Scientist: The target is a pyridoxamine 5'-phosphate oxidase family protein from Bacillota: MSVLKEAEAYIAETKRVILATVTPEGGPALRTLGGFASDGLTVYLSTSKISGKVEQLEHNPQATLLFQHEGQELPRFRNVTLTGTVSKVCSKCGAEYEKAVALLSAKSPRFKERAEKGELEGNVILKLEPRKVKLLDLSKGLTGEEVVLRPAETFK

The starting minibinder is: HTELLRVDVIVLPNLYKAIVYRRVNGREISYEEEFDPFDAEVYFEDILMGMGEAEEVDINIDGEVVRVKKSDPIEEAVQRLLKVLWSK

The predicted pose of the binder on its target:
């Protein structure tokens, strides 16, 4: 199985993710999220419009997601890191927004309930498309494997 | 060396703030965190997994106190917290 396919499968089975963002002061900010769903290596997040992470991502869209399963035995420990930029999914564009809602609803009964009741106005759906993917698998070595999907952008 | 002392959860429109009180290596500290409604389950799991030396803790959600004991099954305690949170 390729590194990218292994990473996709790992992400799809992950319950919690750590999102790293950059504050306006240039420092790191981290939080654990449960409200996410993946399509391949693309990750959709649902978050409150007034959350601090939205303001941070509006200033600097660069982000990293760390996917790590709980309770792993060290010899078989794996995690996946996605680094890239975050954008808002346009609700007026239709198809991608509807796909994101469907993916989030399939994973979260709470999200599904609110979506069916039309109670998503206070939320924005964010999308991370990775520029870079890292798979750590301690059964295969200590360094991990890194795949660059797109070259780094000069700005943002 | 760590002990969860108390959590006060403030309910806002479509967002929550928690003031978390801990004792860390003998010093009492507090800090503020925010979490989204769709992240509440993982947030409470993290809080309770970090009880440390605490045998019980009060989690105050908008004036309604939920007492959690270290001996409580974590899934059941989280569900009790979520029920209160989502009632607000």

What is the site like?

Colleague: The target offers basic side chains at Lys15, Arg16, Lys53, Arg110 and Arg114, nonpolar ones at Leu33, Ile50 and Phe111, and loop backbone around Gly34 and Gly35. All structures and binding outcomes here are computational estimates, not measurements.

Scientist: Should the binder carrying p.His1Met, p.Asp39Asn and p.Asp46Val be considered a gain-of-binding design?

Colleague: No, it is predicted to lose binding. Position 1 stays clear of the target, and Asn39 keeps the aspartate's hydrogen bonds to the target's Gly34 and Gly35 backbone. Position 46 trades a salt bridge with target Arg16 for packing against Thr32. The replacements' effects can't be separated here.

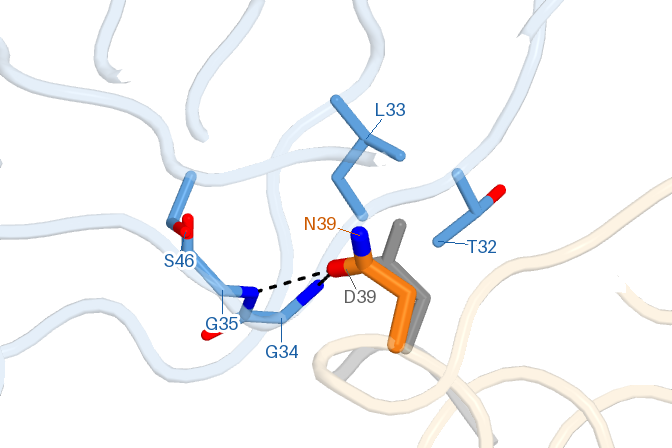
p.Asp39Asn near target Leu33, Gly34 and Gly35, with the old side chain gray, the new one orange and target residues blue. These views use one predicted model apiece and draw its polar contacts as dashes; the text goes by what most predictions agree on, which may be fewer bonds.

Scientist: Is p.Leu15Gln predicted to bind more strongly?

Colleague: No, it appears far weaker. Leu15, on the binder's second strand, rests against target Ile50 and Ser51. The polar glutamine only grazes Ser48 and Ile50, so lost hydrophobic packing is the likely cost.

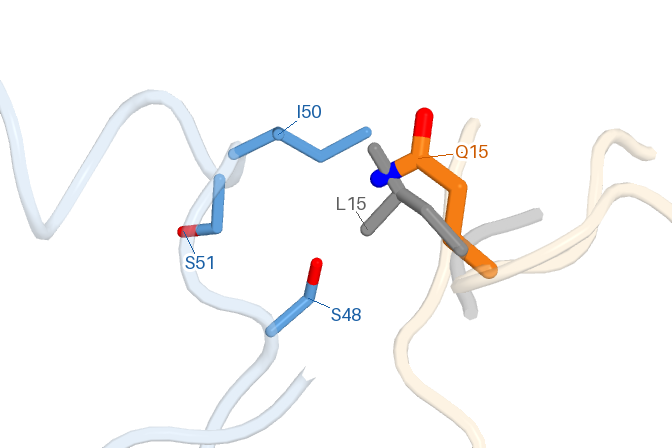
p.Leu15Gln near target Ser48, Ile50 and Ser51.

Scientist: Assume p.Glu34Ala, p.Phe38Leu and p.Asp46Gly are introduced. Is binding predicted to drop?

Colleague: Yes, steeply, and no reliable complex emerges. In the parent, Glu34 hydrogen-bonds to the target's Gly52 backbone, and Phe38, in the first helix, nestles among target Ser46, Arg110, Phe111 and Arg114. Smaller side chains could forfeit these contacts, and glycine may loosen the helix.

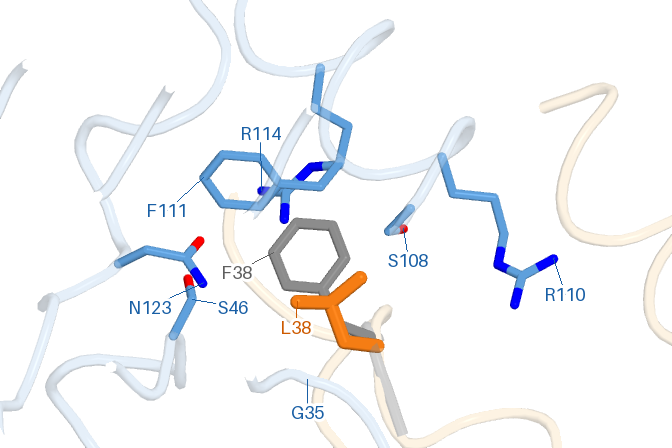
p.Phe38Leu near target Ser46, Arg110, Phe111 and Arg114.

Scientist: Does p.Val42Ala count as a gain of binding?

Colleague: No, it is a predicted loss. Val42, in the first helix, lies against target Arg16, Thr32 and Gly34. Alanine reaches only Arg16, and the backbone hydrogen bond to that residue disappears. Its methyl group seems too small for the space.

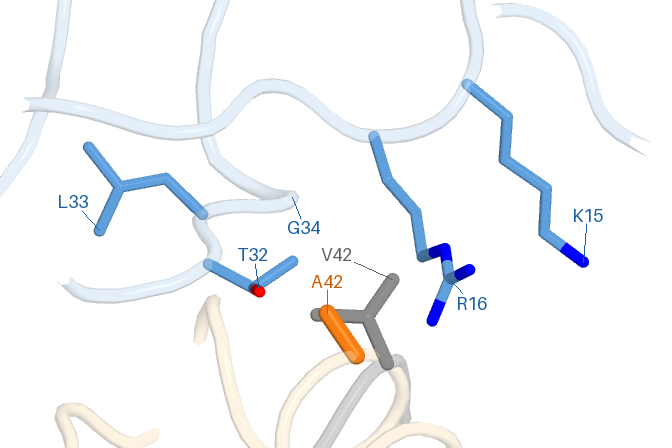
p.Val42Ala near target Arg16, Thr32 and Gly34.

Scientist: Is p.Leu15Tyr expected to bind more tightly?

Colleague: No, it appears much weaker, with no dependable placement. Tyrosine is bulkier and more polar than leucine. Together with the glutamine result, this suggests that the target's Ile50 and Ser51 suit a medium-sized aliphatic partner.

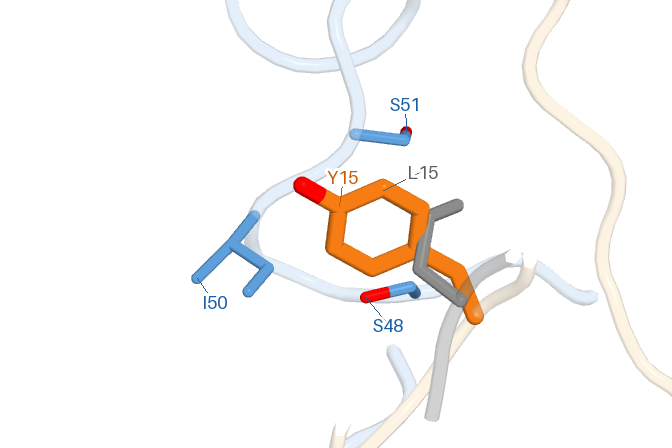
p.Leu15Tyr near target Ser48, Ile50 and Ser51.

Scientist: With p.Pro13Glu, p.Glu34Asp and p.Val42Ala, is binding predicted to fall?

Colleague: Yes, sharply, and the binder's position becomes uncertain. Ala42 is already unfavorable alone, and a shorter acid at 34 may not reach target Gly52. Pro13 only brushes target Ile50 in the parent. Each replacement's share is unknown.

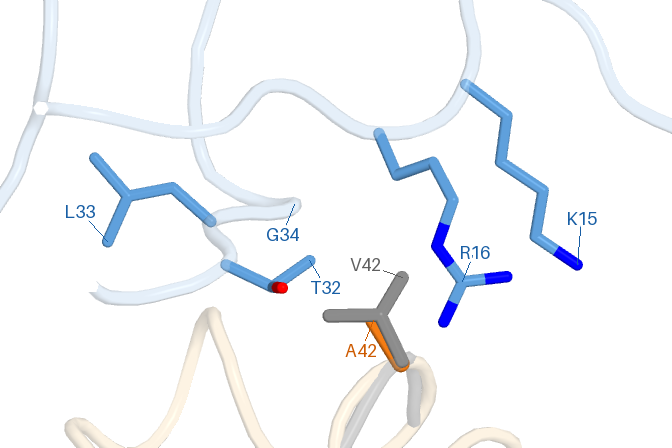
p.Val42Ala laid onto the parent's pose, near target Arg16, Thr32 and Gly34.

Scientist: Should p.Asp39His be considered a gain-of-binding replacement?

Colleague: No, the predicted loss is large. Histidine keeps the hydrogen bonds to the target's Gly34 and Gly35 backbone and adds one to Ser46. However, binder Glu41 loses its salt bridge with target Lys15, and binder Val42 its hydrogen bond to Arg16. The larger ring may shift the helix.

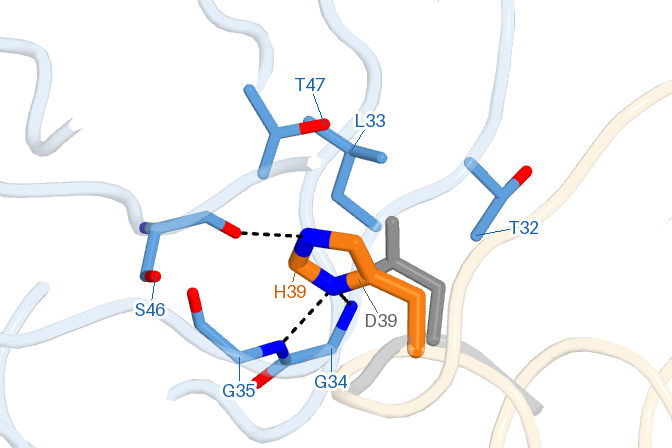
p.Asp39His near target Leu33, Gly34, Gly35 and Ser46.

Scientist: Is a design with p.Asp36Glu, p.Pro37Glu and p.Asp39Glu predicted to bind more strongly?

Colleague: No, it appears far weaker and finds no convincing pose. The parent's Asp36, in the loop before the first helix, hydrogen-bonds to target Thr47 and the Ser48 backbone and pairs with Lys53. Glutamates at 36 and 39 keep the charge but may overshoot their partners, though Glu37 could also contribute.

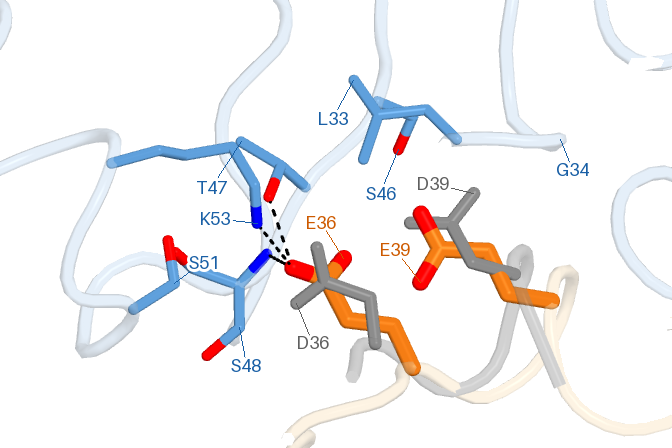
p.Asp36Glu and p.Asp39Glu near target Gly34, Thr47, Ser48 and Lys53.

Scientist: Assume p.Pro13Glu alone. Is binding predicted to drop?

Colleague: No, it should stay about level. Proline skims target Ile50, and glutamate just skims Ser48 and Ile50. This loop position seems peripheral, which points toward the other replacements in the earlier design containing Glu13.

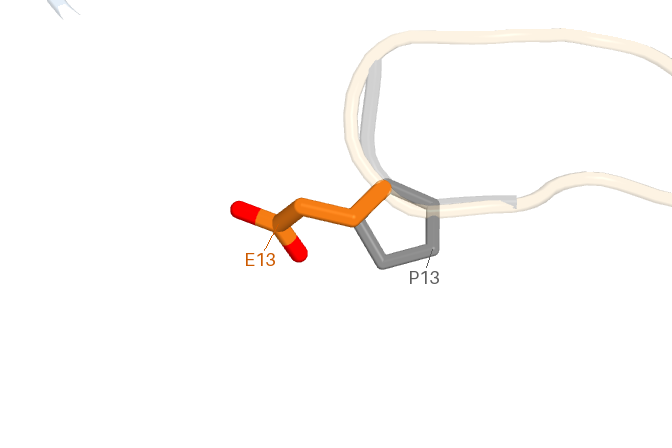
p.Pro13Glu, with no target residue close enough to draw.

Scientist: Do p.Pro37Asp, p.Met49Glu and p.Trp86Arg make a gain-of-binding design?

Colleague: Yes, it is predicted to gain binding, and it becomes the parent. At the start of the first helix, Pro37 hardly meets target Arg114, whereas Asp37 forms salt bridges with Arg110 and Arg114. Glu49 comes near the like-charged target Glu70. Arg86, in the second helix, lies against target Arg110 as tryptophan does, despite their shared charge. The new salt bridges are a plausible cause, but no design isolates them.

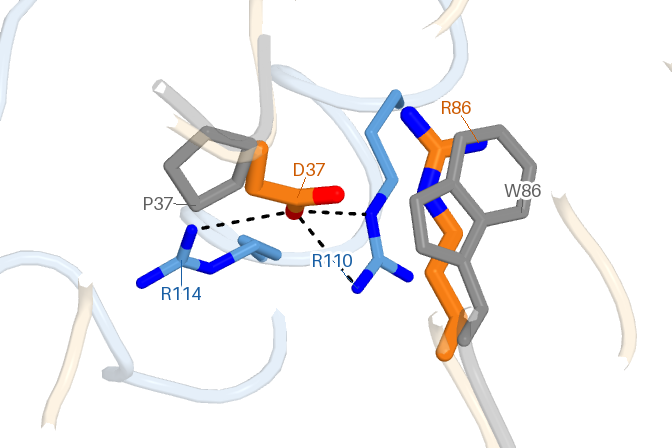
p.Pro37Asp and p.Trp86Arg near target Arg110 and Arg114.

Scientist: On this parent, is p.Asp39Asn expected to bind more strongly?

Colleague: No, it appears far weaker, without a trustworthy complex. Asparagine keeps the size but removes the charge, and a carboxylate is generally a better acceptor for backbone NH groups, such as those of target Gly34 and Gly35. The earlier design containing Asn39 does keep those bonds, so the extent of the damage may depend on context.

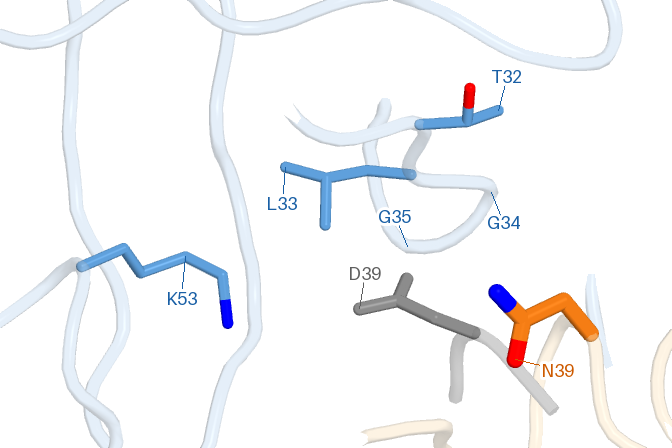
p.Asp39Asn near target Leu33, Gly34 and Gly35.

Scientist: Assume p.Glu34Asp, p.Asp36Asn and p.Glu49Val. Is binding predicted to drop?

Colleague: Yes, heavily, leaving the pose unresolved. Asn36 cannot form the parent's salt bridge with target Lys53, Asp34 has less reach toward Gly52, and Val49 removes an acid near target Glu70. Blame can't be assigned to any one.

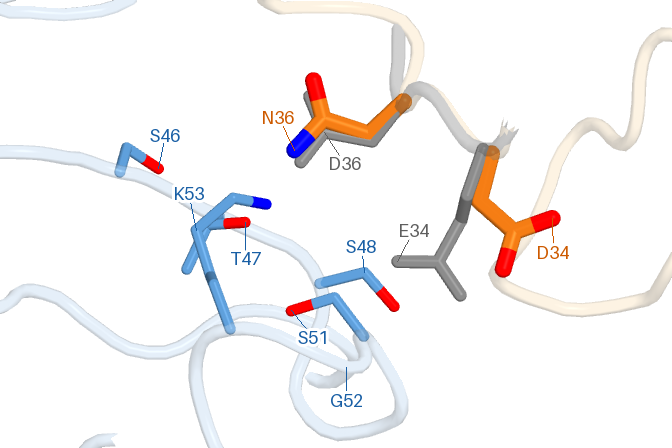
p.Asp36Asn and p.Glu34Asp laid onto the parent's pose, near target Thr47, Ser48, Gly52 and Lys53.

Scientist: Should p.Glu34Leu, p.Asp39Asn and p.Arg86Glu together be considered a gain?

Colleague: No, they bring a large predicted loss and no credible placement. Leucine's side chain cannot hydrogen-bond to target Gly52, while Glu86 could in principle complement target Arg110. Asn39 alone is enough for such a loss, so we learn little about the others.

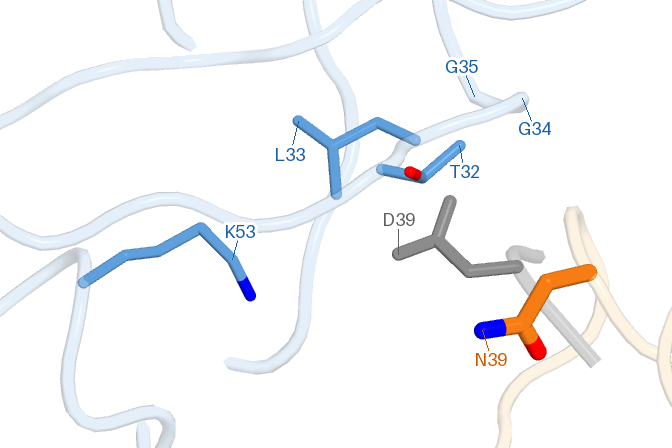
p.Asp39Asn near target Thr32, Leu33, Gly34 and Gly35.

Scientist: Is binding predicted to strengthen with p.Leu15Glu, p.Phe38Tyr and p.Arg86Tyr?

Colleague: No, it appears much weaker, and the binder has no settled position. Glu15 would put a charge against target Ile50, Tyr38 would add a hydroxyl in the pocket by target Phe111, and Tyr86 would restore a ring near Arg110. Earlier results make position 15 a suspect without clearing the rest.

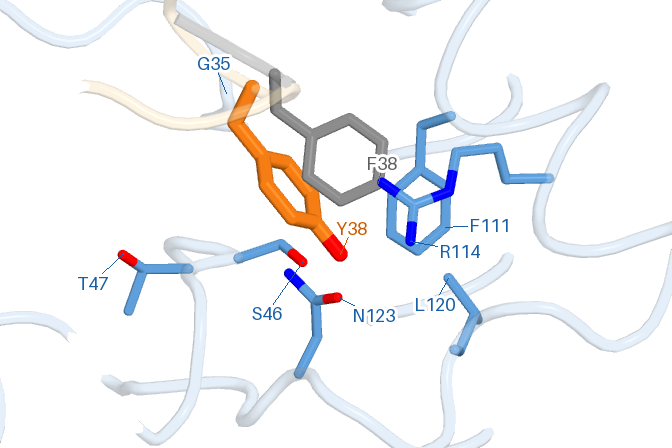
p.Phe38Tyr laid onto the parent's pose, near target Ser46, Phe111 and Arg114.

Scientist: Assume p.Glu53Leu. Is binding predicted to fall?

Colleague: No, it should hold roughly level. Neither side chain makes lasting contact with the target from this binder loop, which probably explains the indifference. The parent stays unchanged.

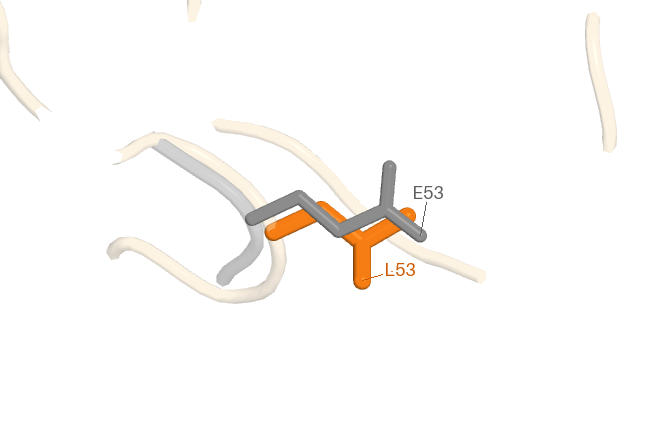
p.Glu53Leu, with no target residue close enough to draw.

Scientist: Does p.Asp46Val alone count as a gain of binding?

Colleague: Yes, it is a predicted gain and is carried forward. In the first helix, valine packs against target Arg16 in place of aspartate's salt bridge, and binder Glu49 now pairs with that arginine. Binder Phe38 also gains contact with target Leu120 and Asn123. Glu49 may let the binder add packing without sacrificing charge pairing. The earlier design containing Val46 lacks Glu49 and also carries Asn39.

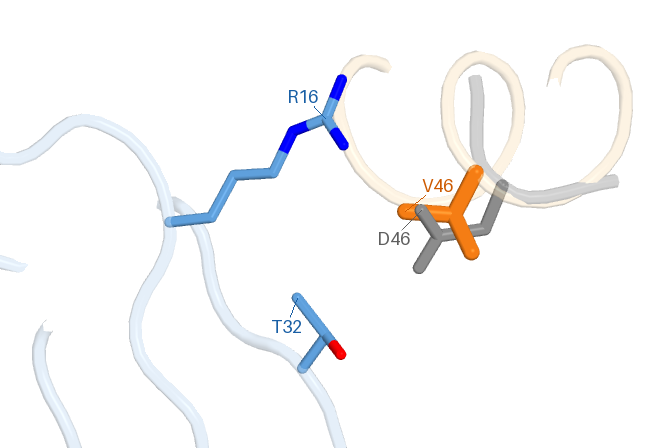
p.Asp46Val near target Arg16 and Thr32.

Scientist: Which design is best overall?

Colleague: The one with p.Pro37Asp, p.Asp46Val, p.Met49Glu and p.Trp86Arg. It has a confidently modelled interface and is predicted to bind far better than the start: HTELLRVDVIVLPNLYKAIVYRRVNGREISYEEEFDDFDAEVYFEVILEGMGEAEEVDINIDGEVVRVKKSDPIEEAVQRLLKVLRSK

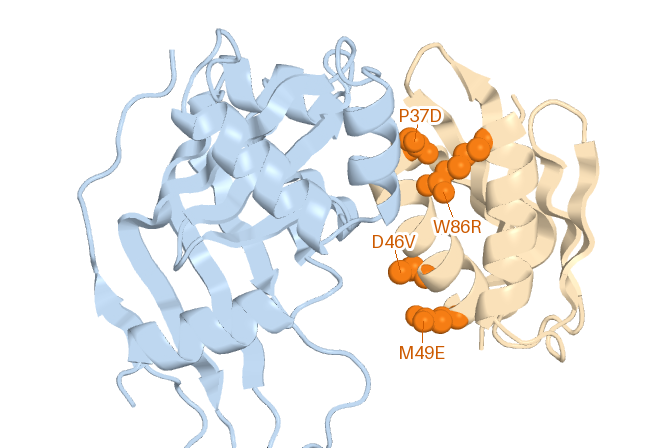
The final complex, with the target pale blue, the binder pale orange and side chains that differ from the start as orange spheres.

Scientist: What does this target want from a binder?

Colleague: The predictions favor leucine at 15 against target Ile50, aspartate at 39 against the target's glycine loop, and valines at 42 and 46 against target Arg16, with acids at 45 and 49 pairing with it. Binder Asn14 also hydrogen-bonds to target Ser48, Gly122 and Asn123, but is never varied.

Evidence from combined replacements, which is less certain, favors Phe38 in the pocket by target Phe111, Glu34 and Asp36 along the target's Thr47 to Gly52 stretch, and Asp37 facing target Arg110 and Arg114. Binder positions 13 and 53 tolerate the replacements tried.

The predictions argue against polar or bulky residues at 15, shrinking Val42, and neutralizing or enlarging Asp39.